The target was the NGG1p interacting factor NIF3 from Pseudomonadota, possibly a single domain of it. The site was a largely helical surface, where small and hydrophobic side chains lay among polar and charged ones.

The target sequence was: MGKNETSRYQVVCYVPESHTESVKQAMFAAGAGQFNGYSHCCWQTRGTAQFMPDESANPYIGHQHERSQLTEIKLEIYCDRHCLAEVVQAMKISHPYEVPAFGVFAMVEVD

The binder was an antibody Fv, and it started as: VH: QVQLVQSGPEVKKPGTSMKISCKASGFTSLLYLIQWVRQARGQRLEWIGWIFFGTGKTNYAQKFQERVTITRDMSTSTAYMELSSLRSEDTAVYYCAALLLGQFYLQYWGQGTLVTVSS VL: DIQMTQSPSSLSASVGDRVTITCRASQSDVLGVNWYQQKPGRAPKLLIYAADELESGVPSRFSGSGSGTDFTLTISSLQPEDFATYYCQQNDDIKLTFGQGTKLEIK

Here is the predicted structure of the unmutated complex.
């Protein structure tokens, strides 16, 4: 099953709590979160992000070779193929980080 | 109706800075970018950078990264572009243009601001 | 970096002519190519977005086509107000890249 045949996607990104509403609204404005008469549809989960910068990193948070942790919101927002590129770009623009952590997952249609 | 109105022309000496304003009116939300572009006489349009009005996040072209600062004032709905260490080759008409998130084209343009850099 | 090359750089034509301007990008872009008209002393004006969508208020004699790296702007029957410079523009992760322009002059 090729991704080019997929009509729907789940866009997942991780956002500091201070910017969660900004990112959601940007993604909705680009067409995300619309489903059968509902708009602004989103699932979000508060969680702990962690990472350890290596020698090549220029950490904004933390120090090289030390584990860092911070609270972030995981956003999961549905979108159709036709607006996927716009939704991802809107997410990146509104996100506080230059390189946000995110993923795009193809949805299999099931009756 | 969306309008972008820029500050007036400037004449500057090399080595100084200039700062252009772009007042935006008629937007119904803060979900827009102000893009800055310049055009030297007889040359193509050259991208300088953008600011997302909702958060103030910026992105600059690498060529201008060390000399440009783009800011905004939410209370006056105005974006600013400042270019430092001016050179004669910075002489150009500078435009602001607006892009709504989800519509990745430049629908609204300011009238342009001529900046002349000469000794 | 994306490079955009327009063809021709300049063109002379008469009122009523069919005019075609082409734009080649060094790589494809999922957001599509936009076309602008610029008259001397004025800001550019959007004509076509997403390769083939006509902006509101733009006359239907303007049309766009193309995909991938090759794009075309067509004016089906040239009018006196159409003499201007035309630019194509592509996004590269919201970084703007413009073609060098095509100056359309009266013959």
């Amino acid at each position: 099953m090729g991704k080019n045949e997929t009509s729907r996607y789940q866009v997942v990104c991780y956002v500091p709590e201070s910017h969660t509403e900004s990112v959601k609204q940007a993604m909705f404005a680009a067409g995300a979160g619309q489903f059968n008469g509902y708009s602004h549809c989103c699932w979000q989960t508060r969680g702990t992000a962690q990472f350890m910068p290596d020698e090549s990193a220029n950490p904004y948070i933390g120090h090289q070779h030390e584990r860092s942790q911070l609270t972030e919101i995981k956003l999961e927002i549905y979108c159709d193929r036709h607006c996927l590129a716009e939704v991802v770009q809107a997410m990146k623009i509104s996100h506080p980080y230059e390189v946000p952590a995110f993923g795009v997952f193809a949805m299999v249609e099931v009756d | 109706q969306v309008q972008l109105v820029q500050s007036g022309p400037e004449v500057k000496k090399p080595g100084t800075s200039m700062k252009i304003s772009c007042k935006a009116s008629g937007f119904t939300s803060l979900l827009y970018l102000i893009q800055w572009v310049r055009q030297a006489r007889g040359q193509r349009l050259e991208w300088i950078g953008w600011i997302f009005f909702g958060t103030g996040k910026t992105n600059y072209a690498q060529k201008f990264q060390e000399r440009v600062t783009i800011t905004r004032d939410m209370s006056t709905s105005t974006a600013y572009m400042e270019l430092s260490s001016l050179r004669s080759e910075d002489t150009a008409v500078y435009y602001c243009a607006a892009l709504l998130l989800g519509q990745f084209y430049l629908q609204y343009w300011g009238q342009g601001t001529l900046v002349t850099v000469s000794s | 970096d994306i490079q955009m090359t327009q063809s021709p750089s300049s063109l002379s034509a008469s009122v009523g002519d069919r005019v075609t301007i082409t734009c080649r990008a060094s790589q494809s872009d999922v957001l599509g190519v936009n076309w602008y008209q610029q008259k001397p002393g004025r800001a550019p004006k959007l004509l076509i977005y997403a390769a083939d969508e006509l902006e509101s208020g733009v006359p239907s004699r303007f049309s766009g086509s193309g995909s991938g790296t090759d794009f075309t702007l067509t004016i089906s029957s040239l009018q006196p107000e159409d003499f201007a410079t035309y630019y194509c523009q592509q996004n590269d992760d919201i970084k703007l890249t413009f073609g060098q322009g095509t100056k359309l002059e009266i013959k």

Every structure here was computed, and every statement about binding rests on a prediction of the interface, with nothing measured. Numbering runs sequentially along each chain. Binder residues are called heavy or light, and all others belong to the target.

In the starting model, target I93 was surrounded by heavy L33, W50, F52, L101 and F104 and by light I94. Heavy K57 hydrogen-bonded to the target backbone at K92, H95 and Y97. Heavy L31 lay against target Q25 and A26, while light V30 and L31 covered target A85. This design was the first parent sequence, and each variant was compared with the parent of the moment.

The first variant, heavy F52W with light D93W, made the modelled interaction much weaker. In CDR-H2, heavy F52 had rested on target I93 and S94. In CDR-L3, light D93 had formed a hydrogen bond to target Q89 and a salt bridge with K92. The variant had no reliable pose, so added bulk and lost charge were both possible causes.

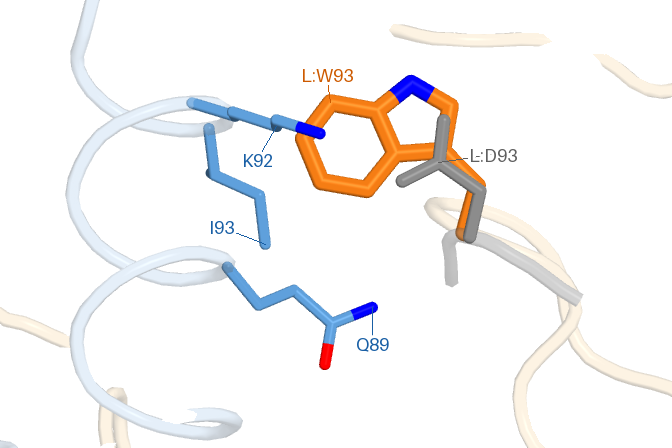
Light D93W is shown near target Q89, K92 and I93, with the old side chain in gray, the new in orange and the target's residues in blue. Each close-up shows one of several predicted models, with close polar atoms joined by dashes; a bond that most other predictions lack is treated as absent in the text.

With light L31S/I94F, the predicted interaction also weakened greatly. Light L31 in CDR-L1 had covered target A85 and E86, and light I94 had met Q89 and I93. Serine offers less nonpolar surface and phenylalanine needs more room, but the model could not place this binder with confidence.

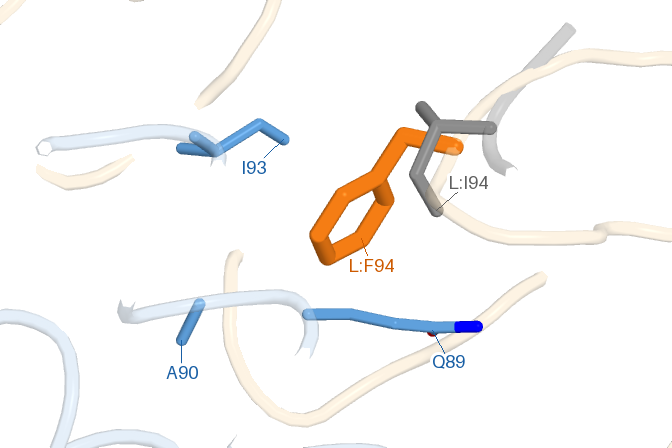
Light I94F is shown with target Q89, A90 and I93.

Heavy L101V/G102S, in CDR-H3, strengthened the modelled interaction. Valine kept the leucine's contacts with target A26 and I93, added A90, and made a backbone hydrogen bond to Q89. Serine settled against target A30 and E86, which glycine had only grazed. Heavy Q103 also gained a backbone hydrogen bond to target Q89, although light L31 lost its contacts. Compact side chains may have let the loop sit closer to this alanine-rich surface. The variant became the parent sequence.

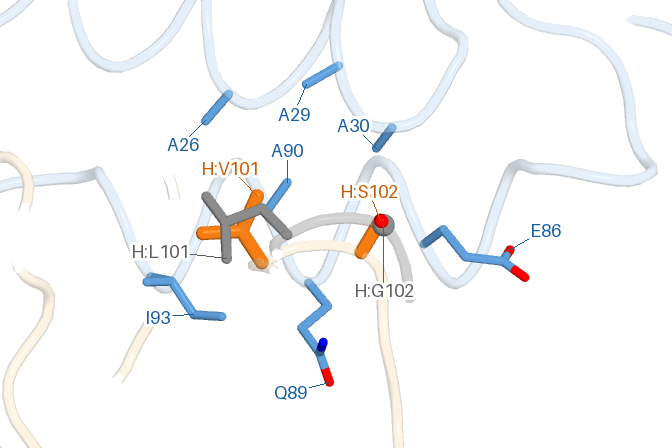
Heavy L101V/G102S is shown among target A26, A30, E86, Q89, A90 and I93.

Heavy L31T/F104H left the modelled interaction far weaker. In CDR-H1, the contact at heavy 31 moved from target A26 to A29. Histidine at heavy 104 kept target E86 and Q89, even hydrogen-bonding to the latter, but lost A85. Both mutations raised polarity, and the new bond apparently did not make up for the lost hydrophobic surface.

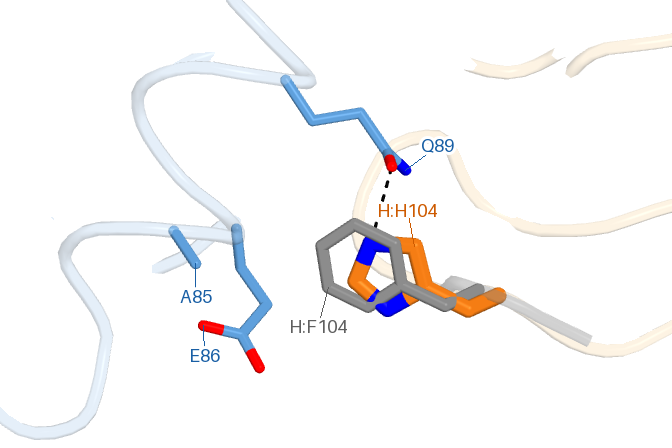
Heavy F104H is shown beside target A85, E86 and Q89.

For heavy F52E/Q103S, the prediction was again a much weaker interaction. No dependable pose emerged. Putting a charge where a ring had covered target I93 was plausibly costly. Heavy Q103 had bonded to target Q89 through backbone, so the effect of shortening its side chain was harder to judge.

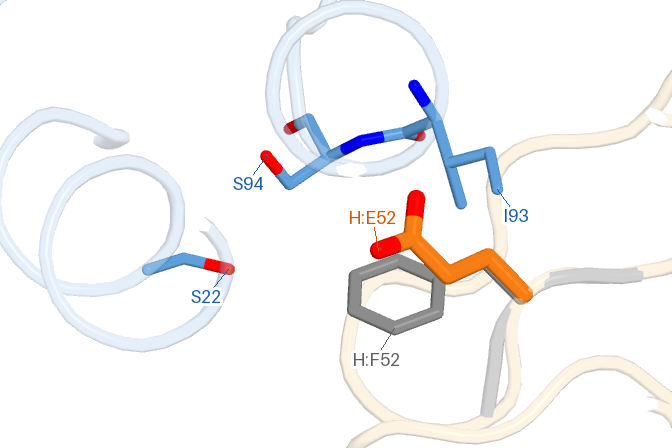
Heavy F52E, laid onto the parent's pose, is shown near target S22, I93 and S94.

Combining heavy G54E with light V30L gave a stronger modelled interaction. Neither position had a steady contact in the parent. The glutamate reached from CDR-H2 to target S22 and hydrogen-bonded to it, a natural pairing of carboxylate and serine, while the leucine just brushed A85. Elsewhere, light L31 regained target A85 and light I94 met K92, though some heavy-chain contacts went, including the bond from heavy V101 to target Q89. The new bond to S22 was an appealing but unproven explanation. Both mutations were carried forward.

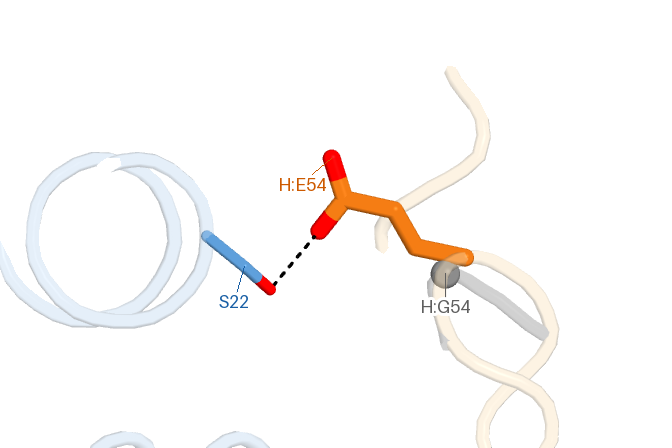
Heavy G54E is shown with target S22.

Heavy L99N/L100Y made the modelled interaction stronger too. Neither CDR-H3 position touched the target steadily, before or after. Heavy F104, however, gave up target E86 for Q89 and I93, so the mutations may have acted indirectly by shaping the loop. This became the new parent sequence.

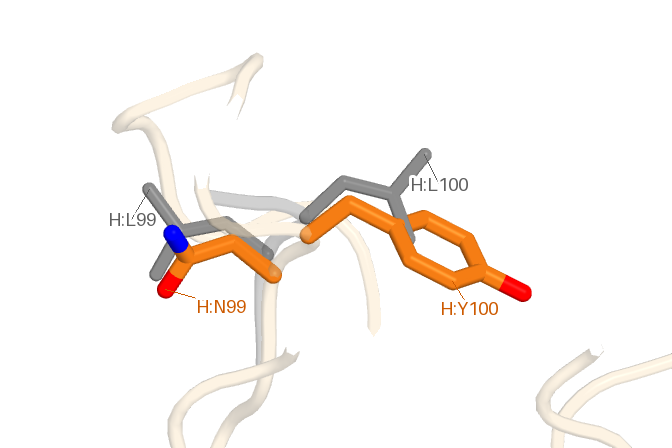
Heavy L99N/L100Y is shown, with no target residue close enough to be drawn.

Light L30I/L31V left the predicted interaction about the same. Light 30 lost its faint touch on target A85, and light 31 went from covering A85, E86 and Q89 to skimming A85 alone. Those peripheral contacts seemed to contribute little, and the parent was retained.

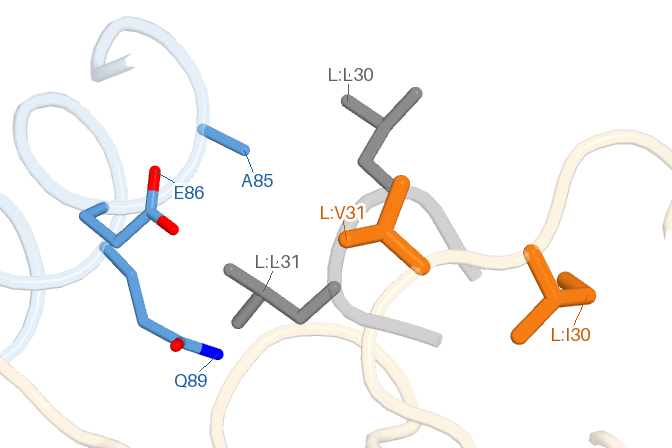
Light L30I/L31V is shown near target A85, E86 and Q89.

After heavy W50I/F52S, the modelled interaction was much weaker. Isoleucine still reached target I93, as tryptophan had, but serine hardly met it and lost S94. Heavy V101 also let go of target I93, while heavy K57 and F104 picked up P96 and A90. Removing both aromatic rings probably left I93 poorly enclosed.

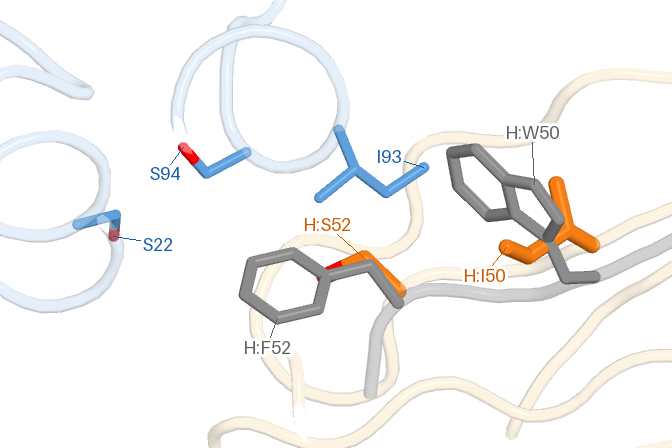
Heavy W50I/F52S is shown with target S22, I93 and S94.

Heavy F52Y/S102L weakened the modelled interaction sharply. Tyrosine kept target I93 and S94, and leucine kept the serine's partners, by then A29 and A30. The contacts did not explain the loss, and either the added hydroxyl or the larger side chain could have fitted poorly.

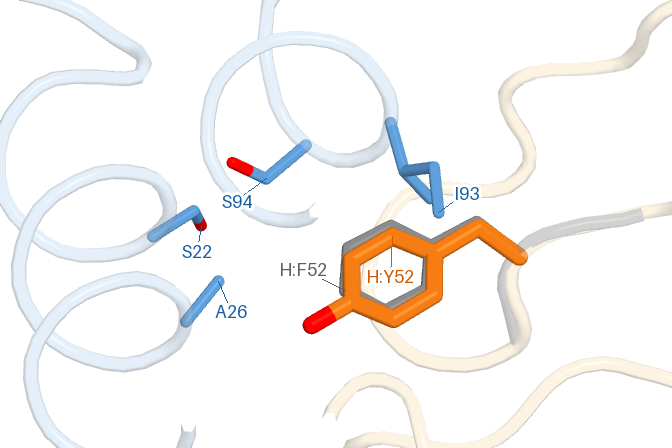
Heavy F52Y is shown near target S22, A26, I93 and S94.

Heavy F104M with light L31I made no appreciable difference to the modelled interaction. Methionine lay along target A85, E86 and Q89, where phenylalanine had met Q89 and I93, and the isoleucine kept only A85. A backbone hydrogen bond to target Q89 appeared at heavy Q103 as one disappeared at light D93. Heavy 104 evidently could do without a ring in this pairing, where it stayed hydrophobic. The parent remained.

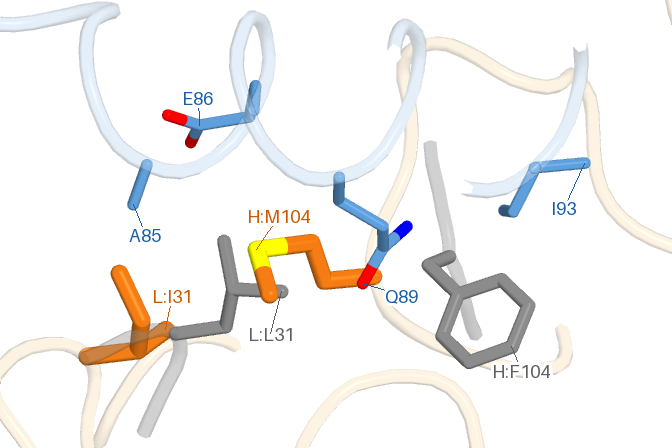
Heavy F104M and light L31I are shown with target A85, E86, Q89 and I93.

Heavy L33E/E54L produced a far weaker modelled interaction. Heavy 33, in CDR-H1, lost target I93, heavy 54 lost its hydrogen bond to S22, and the pose shifted. Each mutation looked chemically mismatched, one bringing charge to a hydrophobic contact and the other removing a hydrogen-bond acceptor.

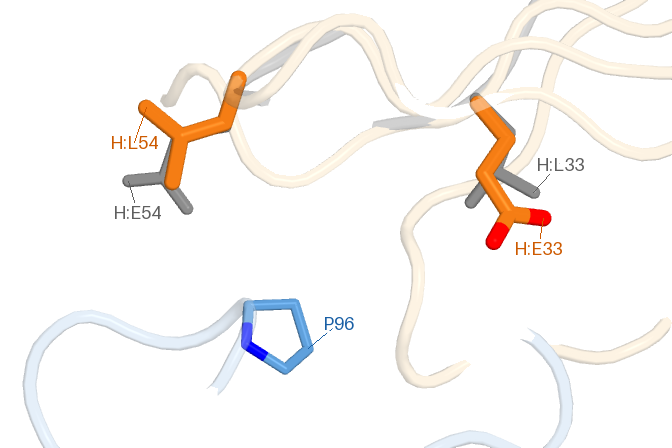
Heavy L33E/E54L is shown near target P96, with the old binder laid onto the new pose.

With heavy L31V/F52Y, the predicted interaction got weaker. Valine kept target Q25 and added A26, tyrosine held I93 and S94, and heavy F104 gained E86. The extra contacts thus brought no benefit, and they offered no explanation for the decline.

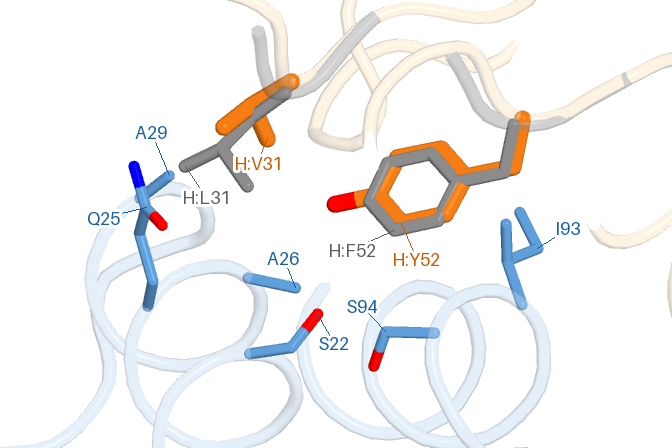
Heavy L31V/F52Y is shown with target Q25, A26, I93 and S94.

Pairing heavy S102L with light I94F weakened the modelled interaction severely. The serine had sat against target A29 and A30 and the isoleucine against K92 and I93, but the variant had no trustworthy pose. Each mutation had now appeared in two large losses, which suggested limited room, although neither was tested alone.

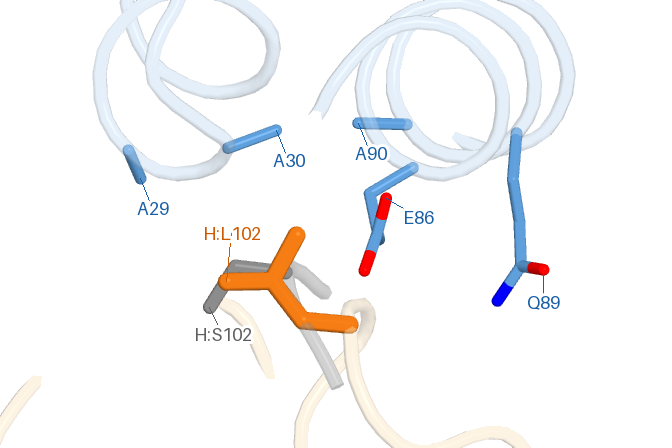
Heavy S102L is shown near target A29, A30 and E86.

Heavy V101Y with light L30V made the modelled interaction much weaker. Tyrosine hydrogen-bonded to the backbone of target A26 and touched A26, A29 and A90, but lost the valine's contact with I93. Light 30 still only grazed target A85. Meanwhile, heavy L31 lost target Q25, light L31 lost E86, and light D93 lost its backbone bond to Q89. The large ring may have pushed neighboring loops out of place.

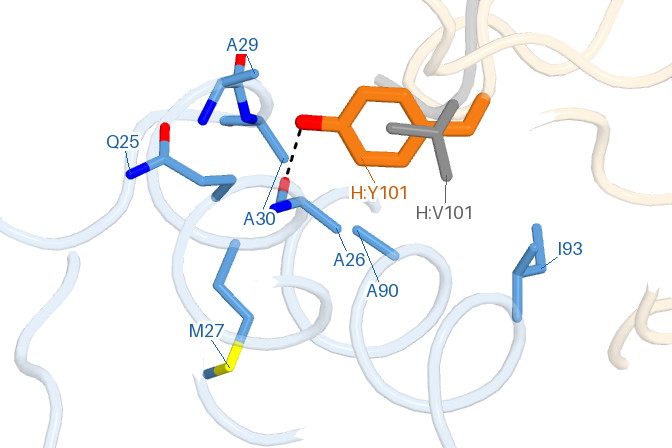
Heavy V101Y is shown among target A26, A29, A90 and I93.

A weaker modelled interaction followed heavy W50Y with light N91L. Tyrosine still met target I93, and light 91, in CDR-L3, remained at the fringe of Q89. Yet heavy F104 lost both Q89 and I93 on the target, hinting that one or both original residues had helped to position it.

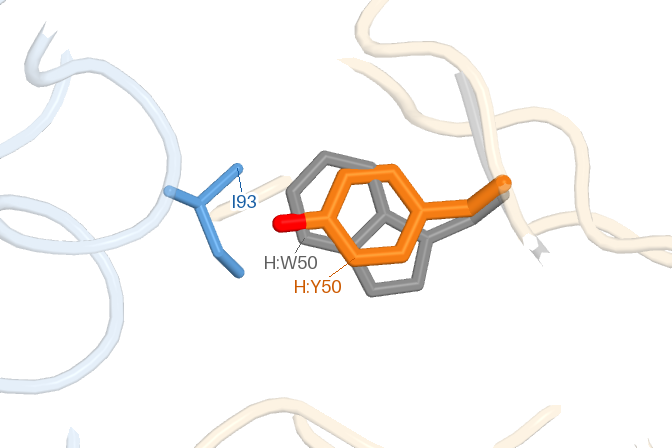
Heavy W50Y is shown with target I93.

Heavy F52M/S102K also weakened the predicted interaction. Methionine left target I93 and S94 and only brushed S22, so a flexible hydrophobic chain did not reproduce the ring's contacts. Lysine kept target A29 and A30, though alanines offer its charge no partner. Either mutation could have contributed.

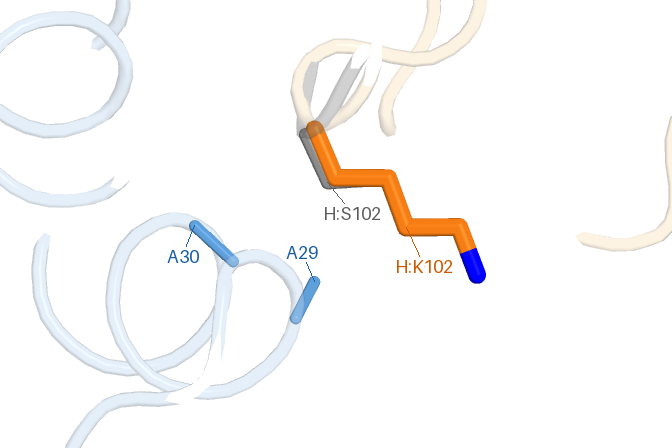
Heavy S102K is shown beside target A29 and A30.

Heavy F52Y with light A51S left the modelled interaction essentially unchanged, and the parent was kept. Tyrosine again held target I93 and S94, and light 51, in CDR-L2, had no steady contact in either form. Unless that serine was compensating, tyrosine was tolerated, which pointed to heavy S102L and heavy L31V as the likelier causes of the earlier losses with it.

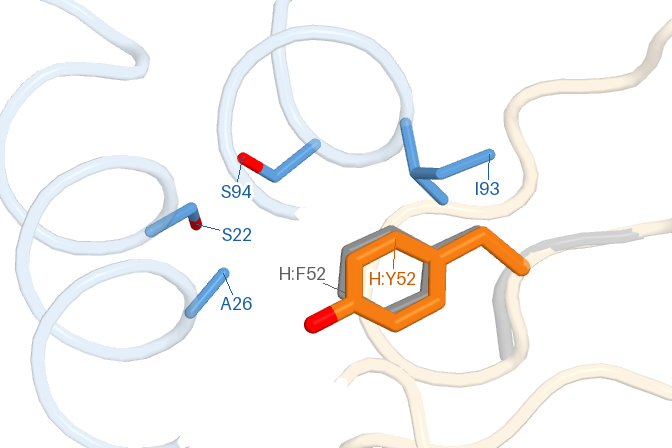
Heavy F52Y is shown with target S22, A26, I93 and S94.

The best design overall therefore carried heavy G54E/L99N/L100Y/L101V/G102S and light V30L. Its interface was confidently predicted, and its modelled interaction was much stronger than the starting design's.

Its sequence was: VH: QVQLVQSGPEVKKPGTSMKISCKASGFTSLLYLIQWVRQARGQRLEWIGWIFFETGKTNYAQKFQERVTITRDMSTSTAYMELSSLRSEDTAVYYCAANYVSQFYLQYWGQGTLVTVSS VL: DIQMTQSPSSLSASVGDRVTITCRASQSDLLGVNWYQQKPGRAPKLLIYAADELESGVPSRFSGSGSGTDFTLTISSLQPEDFATYYCQQNDDIKLTFGQGTKLEIK

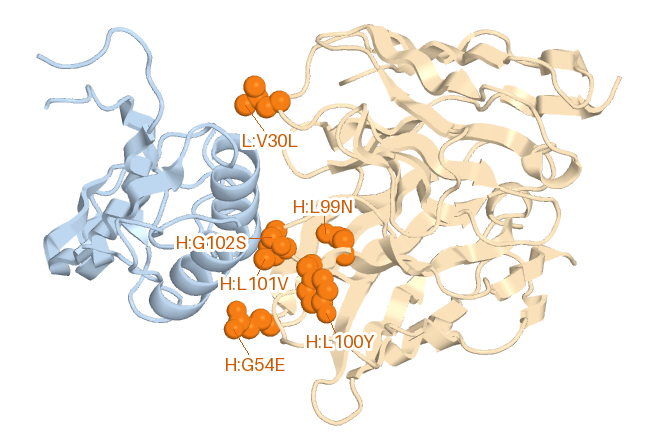
The whole final complex is shown with the target in pale blue, the binder in pale orange and the side chains that differ from the start as orange spheres.

So what did this target want from a binder? Since mutations came in pairs, the preferences for single positions remained inferences. Above all, the predictions favored a hydrophobic enclosure around target I93, built from heavy L33, W50, V101 and F104, light I94, and phenylalanine or tyrosine at heavy 52. Against target A26, A29, A30 and A90, they favored compact side chains, namely valine at heavy 101 and serine at heavy 102.

Around that core, the favored design placed heavy E54 at target S22, light D93 at K92, and heavy L31 at Q25. Heavy K57 bonded to the target backbone, though it was never varied. Heavy N99 and Y100 seemed to help without touching the target, while light 30 and 31 accepted similar hydrophobic residues and heavy 104 accepted methionine.

The predictions went against variants that put charge beside target I93, stripped away the rings at heavy 50 and 52, or added bulk at heavy 101, heavy 102 or light 94. An extra hydrogen bond was no guarantee of a stronger modelled interaction when nonpolar contacts were lost along the way.